Designing a minibinder against a cobalamin B12-binding domain

A tryptophan, with its broad indole ring, is the landmark of the site we are looking at. It sits on a helix of our target, a cobalamin B12-binding domain-containing protein from Streptosporangiaceae. All the structures and binding outcomes here come from computational prediction rather than measurement.

The target sequence is: MGRELSGPRAVVSTTASDSHTWNLVFLQLLLEEYGFNVRNLGACVPVDELVSGCLSERPRLLVLSTVNGHGFIEAPEYIRRIRQCAELRGLPVVIGGNLNVNGEVPEKDVRTLLRLGFDGVFVTADSVQEFRCFLARSGTAAAG

Our starting design, a 76-residue minibinder, is: SDLRRRFRQLSKSQKAAAYRIVLERFLGYSDEQLRKYEEDLEDQEEIIELVEDLFIERIERNEDVAEDILDYAESQ

Modelled complex:
């Protein structure tokens, strides 16, 4: 490999119930396009491991990805634990992925996640473009 | 582009070989991770279609790397 990345650190991860893997590859490639140095924590990541990973990596962005339909049930505990950790205060945290199982994610659930502390929820048909806009607008983009 | 055409003409197993190279060389995945991602290929086809476009874009940035990956995959 030998690849050395100099951009800001991003962490990508699933939740504990989600065994999907290729959505994280997609996110890593996309984030690297915007200059991020990405740490992919993988599938089936319990909240304790996620918090520990963020404390170790001290990222400038955390991206949670779920595609199994259970991510919105699990997400509140994840964001609560992150927001309770003083060392991670101010960490931008977003959640997304293909949650479009034969339909849209209810708007109520999106608003709930934002109220709980997520800085972005990307679950619509336009989610990739919306995420690109988020990366460009938030000032998290870096020269690659 | 010719690289895109060559990639799209690969069989499923040849594409898997190309993906393995990108995951290993560009993303730094371990052998254990590579086996898991390979096992998941058929179950996550829609997601992989999105990944394929980004894979092609990534390898197109470096023509020598793209040729090497495609030559290897085509030989599988």
């Amino acid at each position: 490999m030998g690849r050395e990345l100099s951009g800001p650190r991003a962490v990508v991860s699933t939740t504990a119930s989600d065994s999907h893997t290729w959505n994280l590859v997609f996110l890593q490639l996309l984030l690297e396009e915007y200059g991020f140095n990405v740490r992919n924590l993988g599938a089936c990541v319990p909240v304790d491991e996620l918090v520990s990973g963020c404390l170790s990596e001290r990222p400038r962005l955390l991206v949670l990805s779920t595609v199994n339909g259970h991510g919105f049930i699990e997400a509140p505990e994840y964001i609560r634990r992150i927001r309770q950790c003083a060392e991670l205060r101010g960490l931008p945290v977003v959640i997304g992925g293909n949650l479009n199982v034969n339909g849209e994610v209810p708007e109520k659930d999106v608003r709930t996640l934002l109220r709980l502390g997520f800085d972005g929820v990307f679950v619509t048909a336009d989610s990739v473009q919306e995420f690109r806009c988020f990366l460009a607008r938030s000032g998290t983009a870096a020269a690659g | 582009s010719d690289l895109r055409r060559r990639f799209r003409q690969l069989s499923k197993s040849q594409k898997a070989a190309a993906y393995r190279i990108v995951l290993e060389r560009f993303l730094g995945y371990s052998d254990e991770q590579l086996r898991k991602y390979e096992e998941d290929l058929e179950d996550q086809e829609e997601i992989i279609e999105l990944v394929e476009d980004l894979f092609i874009e990534r390898i197109e940035r470096n023509e020598d790397v793209a040729e090497d990956i495609l030559d290897y995959a085509e030989s599988q």

That tryptophan is Trp22. The target helix continues through hydrophobic Val25, Phe26, Leu29 and Leu30 to acidic Glu32 and Glu33, and the binder covers it with its second and third helices and the loop between them. Each trial mutates the best binder so far, the incumbent, and is judged against it.

We begin with Phe26Tyr, which leaves the modelled interface about as good as before. The binder's Phe26, in helix 2, only grazes the target's Met1 and Arg3. Tyrosine finds no lasting partner for its added hydroxyl, and we keep the starting design.

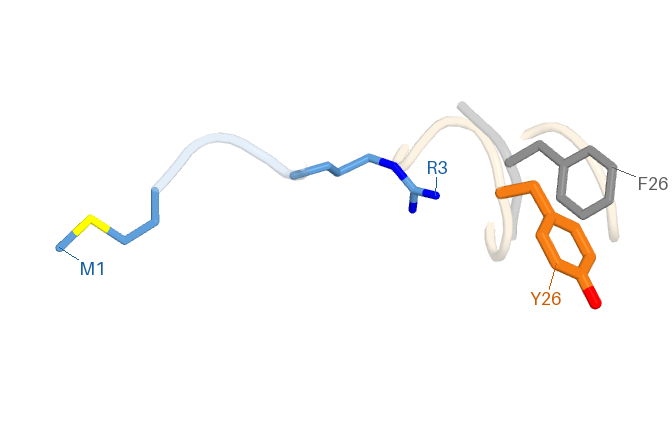
Phe26Tyr, with the old side chain in gray, the new one in orange and target residues Met1 and Arg3 in blue. Each close-up shows one of several predicted models, with close polar atoms joined by dashes; the text goes by what most predictions agree on, which may be fewer bonds.

Trial 2, Arg58Glu, is predicted to destabilize the complex severely. This helix 3 arginine forms a salt bridge with the target's Glu32 and hydrogen bonds to the backbone of its Leu29. With glutamate, the binder cannot be placed reliably, probably because attraction to the acidic patch turns into repulsion.

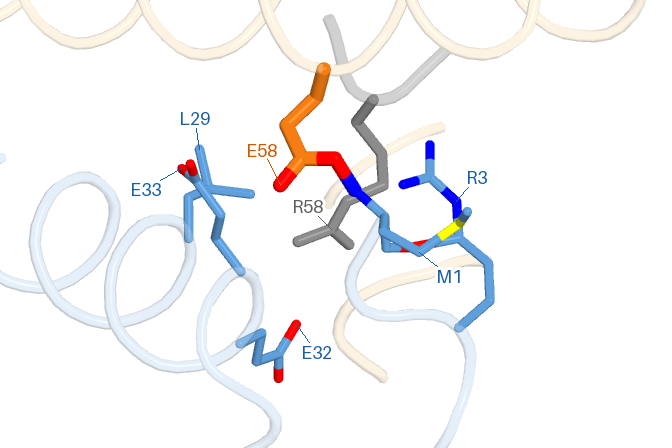
Arg58Glu beside target Leu29, Glu32 and Glu33.

In trial 3, Glu24Gln + Leu41Ile makes little difference to the calculation and is set aside. Position 24, in helix 2, has no steady hold on the target with either side chain. In helix 3, isoleucine rests against the target's Trp22 as leucine does, preserving a hydrophobic contact.

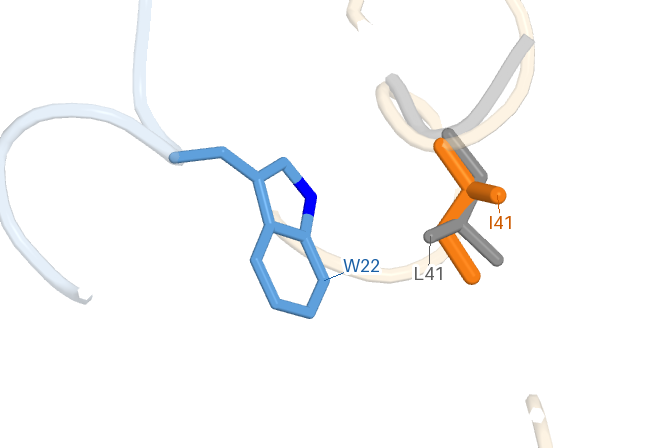
Leu41Ile next to target Trp22.

With Leu23Lys + Val51Asp, trial 4, the modelled interface deteriorates sharply. Leu23 in helix 2 and Val51 in helix 3 both touch the target's Trp22 and Val25, and Val51 also reaches its Phe26. The variant has no convincing binding geometry. Burying charges against these nonpolar groups is the likely cost, though we cannot apportion it between the mutations.

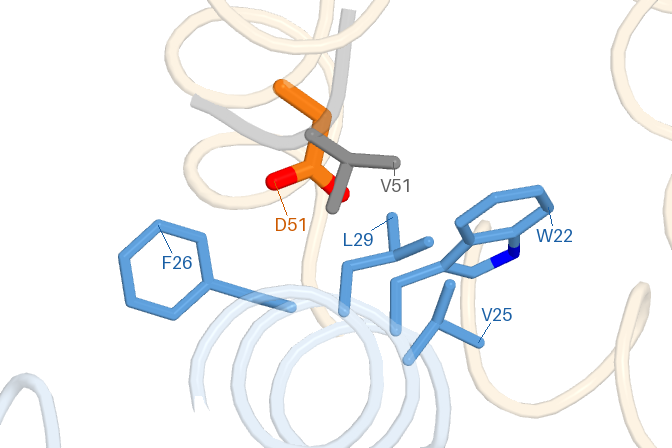
Val51Asp, laid onto the incumbent's pose, with target Trp22, Val25, Phe26 and Leu29.

Trial 5, Gly28Ile + Lys36Val, is strongly disfavored by the calculation, and its placement is uncertain. Gly28 makes no steady target contact, but its loop may need a backbone shape that glycine adopts easily. Lys36 lies against the target's Thr21, and valine is both shorter and less suited to helix 3. Either mutation could be responsible.

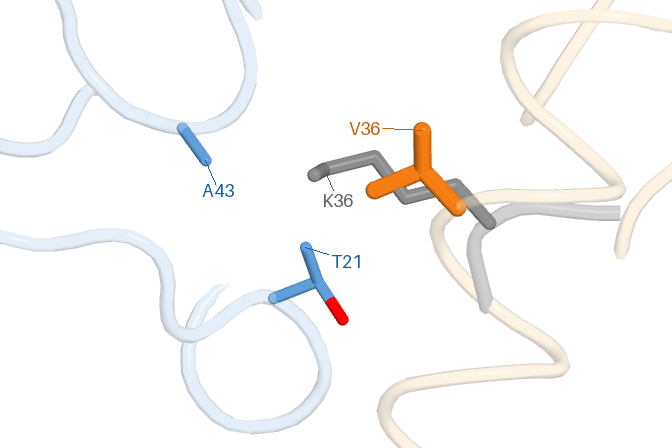
Lys36Val with target Thr21 and Ala43.

Leu27Phe, in trial 6, is expected to be a weaker binder. From helix 2, leucine nestles against the target's Gln28 and Leu29, whereas phenylalanine yields no dependable arrangement. Hydrophobicity alone seems insufficient, and the larger, flat ring may fit poorly.

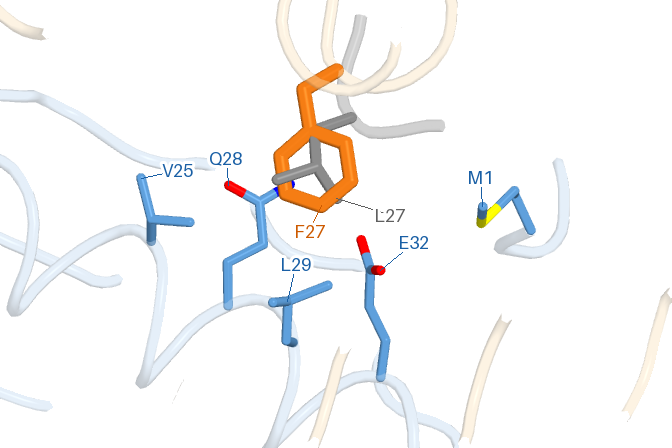
Leu27Phe among target Val25, Gln28, Leu29 and Glu32.

Trial 7 combines Arg25Leu + Leu50Phe, and the predicted complex is far less stable. Arg25, in helix 2, has no regular target partner, while Leu50, in helix 3, leans on the target's Phe26. Crowding between the rings is plausible, but with two mutations and no trustworthy pose, that remains a guess.

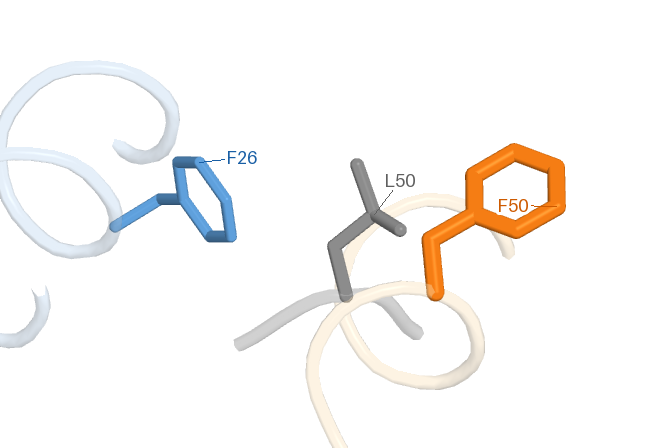
Leu50Phe, superimposed on the incumbent's pose, beside target Phe26.

Trial 8, Leu41Val + Leu50Phe, is also heavily disfavored, with no well-defined docking. Shortening residue 41 could loosen its packing on the target's Trp22. The recurrence of Leu50Phe casts suspicion on extra bulk against the target's Phe26, although neither trial isolates it.

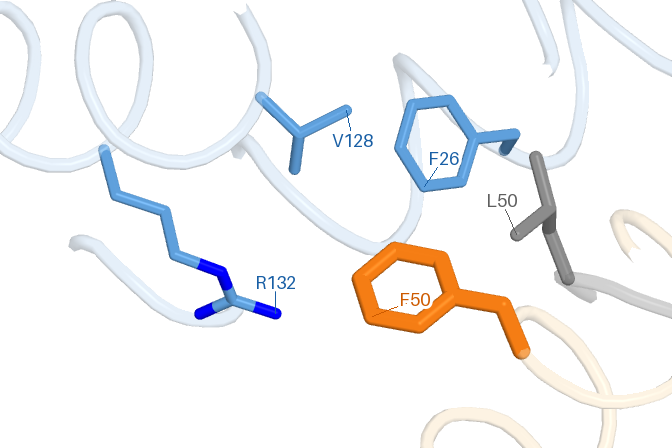
Leu50Phe with target Phe26, Val128 and Arg132.

Leu27Val is trial 9, and the modelled interface deteriorates. Valine keeps the contact with the target's Gln28 but no longer reaches its Leu29, and the binder's Tyr37 loses a hydrogen bond to target Asn40. Since both smaller and larger replacements do worse, leucine's length and shape appear to matter.

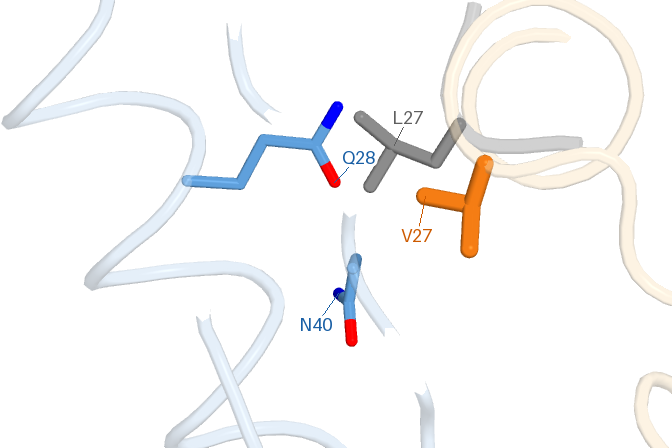
Leu27Val near target Gln28 and Asn40, with the old binder laid onto the new pose.

Trial 10, Leu54Pro, is expected to give a much weaker binder. Leucine spans the target's Phe26, Leu29 and Leu30, and the variant settles into no clear pose. Proline probably sacrifices that packing and, lacking a backbone amide hydrogen, disrupts helix 3 too.

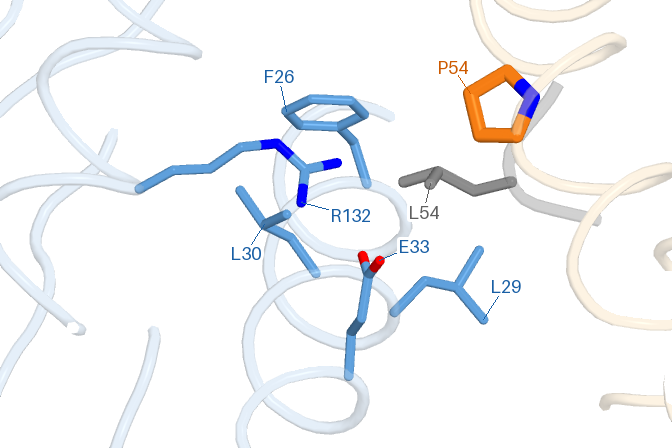
Leu54Pro, placed on the incumbent's pose, with target Phe26, Leu29 and Leu30.

In trial 11, Leu23Ser is predicted to destabilize the complex greatly. Leucine's contacts with the target's Trp22 and Val25 give way to an uncertain binding mode. This time position 23 changes alone, so we can infer that a small polar side chain cannot replace its hydrophobic cover.

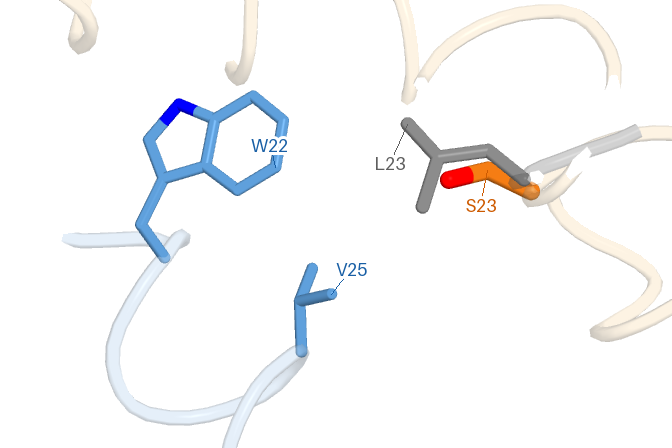
Leu23Ser facing target Trp22 and Val25.

Asp40Tyr, trial 12, fares far worse in the calculation. The aspartate, in helix 3, touches and hydrogen bonds to Thr21 in a target loop. Tyrosine gives no reliable complex, perhaps because its bulky ring cannot reproduce that close polar contact.

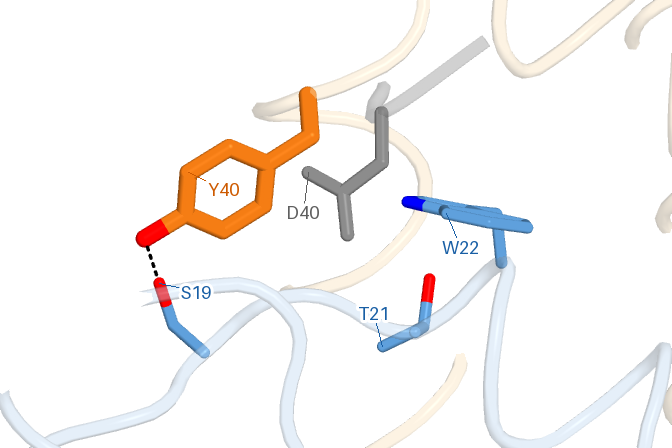
Asp40Tyr with target Ser19, Thr21 and Trp22.

Trial 13 brings Ile48Val + Glu57Arg, and the modelled interface improves. Both sit in helix 3, where residue 48 touches the target's Trp22 before and after. Glu57 puts a negative charge near the target's Glu33, whereas arginine packs against that glutamate and forms a salt bridge. The binder's Leu54 now reaches Glu33 as well. On the other hand, Arg57 lies near the target's positive Arg132, and binder Tyr37 loses its hydrogen bond to target Asn40. Charge reversal is a plausible explanation, but the mutations are not tested separately. Both enter the new incumbent.

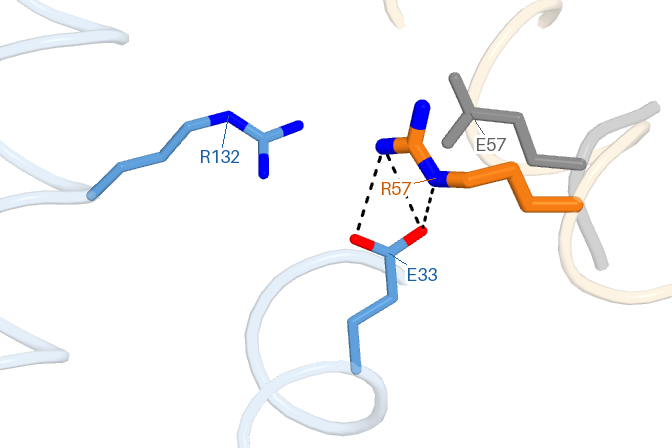
Glu57Arg with target Glu33 and Arg132.

Leu54His, in trial 14, is strongly disfavored by the calculation. Histidine retains contact with the target's Phe26, Leu29 and Glu33 and adds a hydrogen bond to Glu33, but loses Leu30. Elsewhere, binder Tyr29 gains packing on target Gln28, and binder Tyr37 and Asp40 gain hydrogen bonds to target Asn40 and the Thr21 backbone, respectively. These additions apparently cannot pay for putting a polar ring in a hydrophobic spot.

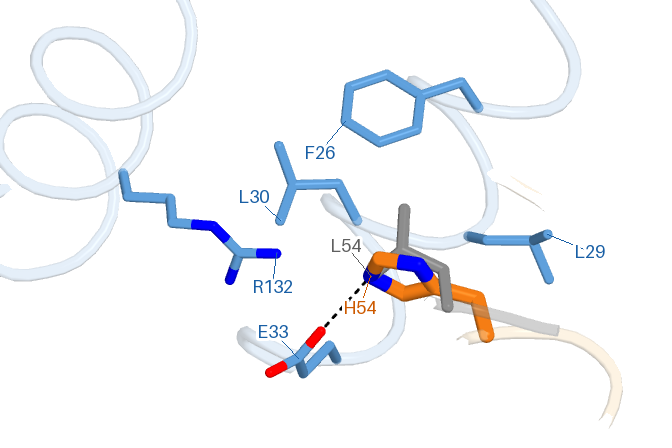
Leu54His among target Phe26, Leu29, Leu30 and Glu33.

Trial 15, Ile47Met, is predicted to stabilize the complex. In the incumbent, this helix 3 isoleucine touches the target's Trp22 and Phe26. Methionine keeps both and adds Asn23, while the binder's Phe55 gains contact with Trp22. A longer, flexible chain may follow this surface more closely, and we carry it forward.

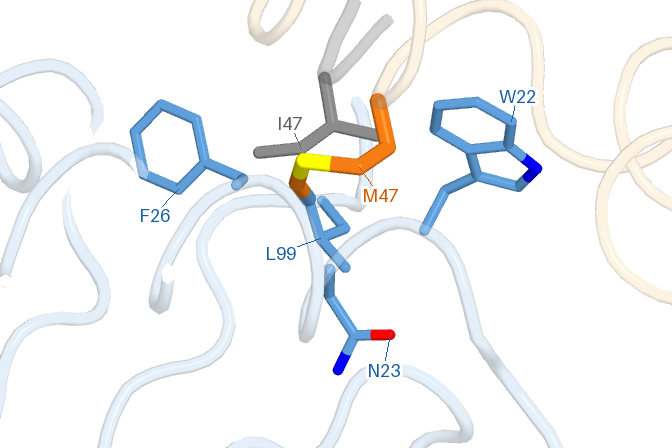
Ile47Met alongside target Trp22, Asn23 and Phe26.

With Val51Thr, trial 16 is expected to yield a stronger binder. Valine here contacts the target's Trp22 and Phe26, threonine only Phe26, and the binder's Arg58 gains packing against target Glu32. Threonine is uncharged and shaped like valine, unlike the aspartate tried earlier, which may be why it is tolerated. The contacts do not really explain why it is preferred. Thr51 joins the incumbent.

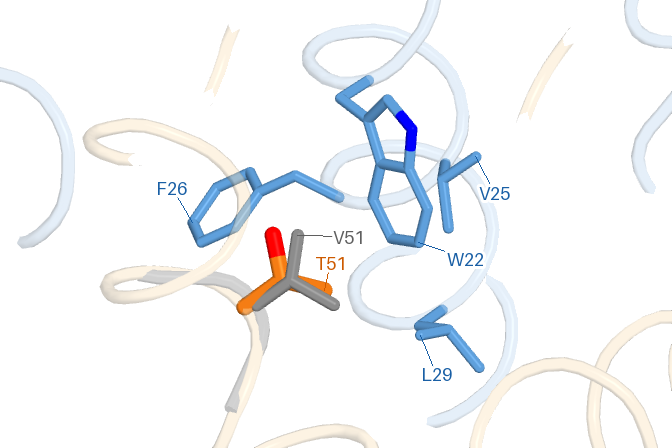
Val51Thr with target Trp22, Val25, Phe26 and Leu29.

In trial 17, Asn62Leu + Asp64Ala leaves predicted stability essentially unchanged. The original loop residues merely brush the target's Gly2 and Met1, and their replacements make no steady contact. Binder Tyr29 gains packing on target Gln28, while binder Arg58 loses its packing on target Glu32. The incumbent stays.

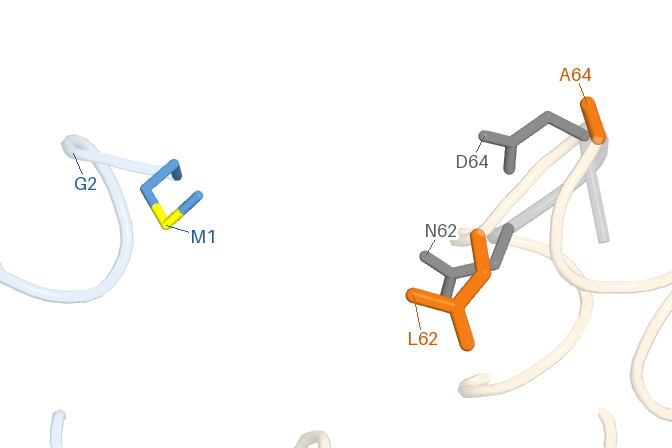
Asn62Leu + Asp64Ala near target Met1 and Gly2.

Glu63Pro, trial 18, is neither favored nor disfavored to any clear degree. Neither side chain engages the target consistently, and this binder loop seems able to accommodate proline. The mutation is not kept.

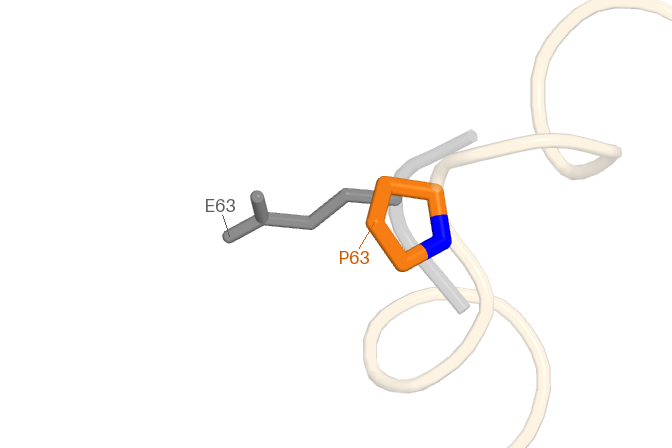
Glu63Pro, with no target residue close enough to draw.

The best design overall therefore comes from trial 16 and carries Ile47Met + Ile48Val + Val51Thr + Glu57Arg. Its interface is confidently modelled, and the calculation favors it over the start by a large margin.

Its sequence is: SDLRRRFRQLSKSQKAAAYRIVLERFLGYSDEQLRKYEEDLEDQEEMVELTEDLFIRRIERNEDVAEDILDYAESQ

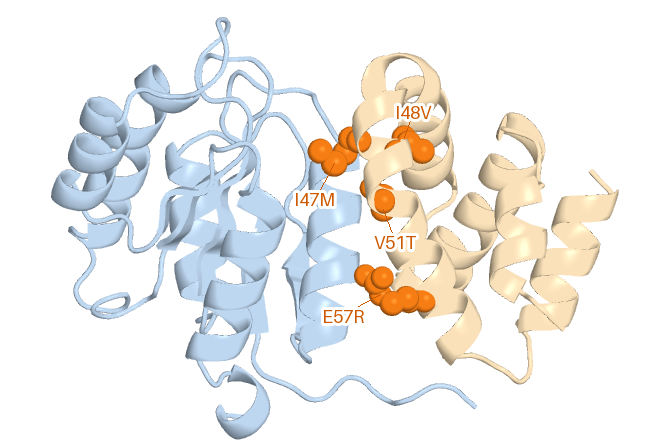
The whole final complex, with the target in pale blue, the binder in pale orange and the side chains that differ from the start as orange spheres.

So what does this target want? The predictions favor a well-fitted hydrophobic cover for its helix. Binder Tyr19, Leu23, Tyr37, Leu41, Met47, Val48 and Phe55 surround the target's Trp22, while binder Leu27, Leu50 and Leu54 extend the cover over the target's Phe26, Leu29 and Leu30. Among the side chains tried, leucine is preferred at 23, 27, 54 and probably 50, flexible methionine at 47, and small, neutral threonine at 51. Position 41 also accepts isoleucine.

Around that core, the favored design supplies polar partners. At one end, binder Asp40 hydrogen bonds to target Thr21, and binder Gln44 to the neighboring target backbone. Binder Tyr29 bonds to target Gln28 and Asn40. At the other end, arginines at 57 and 58 pair with the target's Glu33 and Glu32.

The predictions argue against an acid at 58, a bulky ring at 27, 40 and probably 50, serine at 23, histidine or proline at 54, and charges introduced together at 23 and 51. They also counsel caution about replacing Gly28 and Lys36 together, and show little to gain from the mutations tried at the binder's peripheral positions 24, 26 and 62 to 64.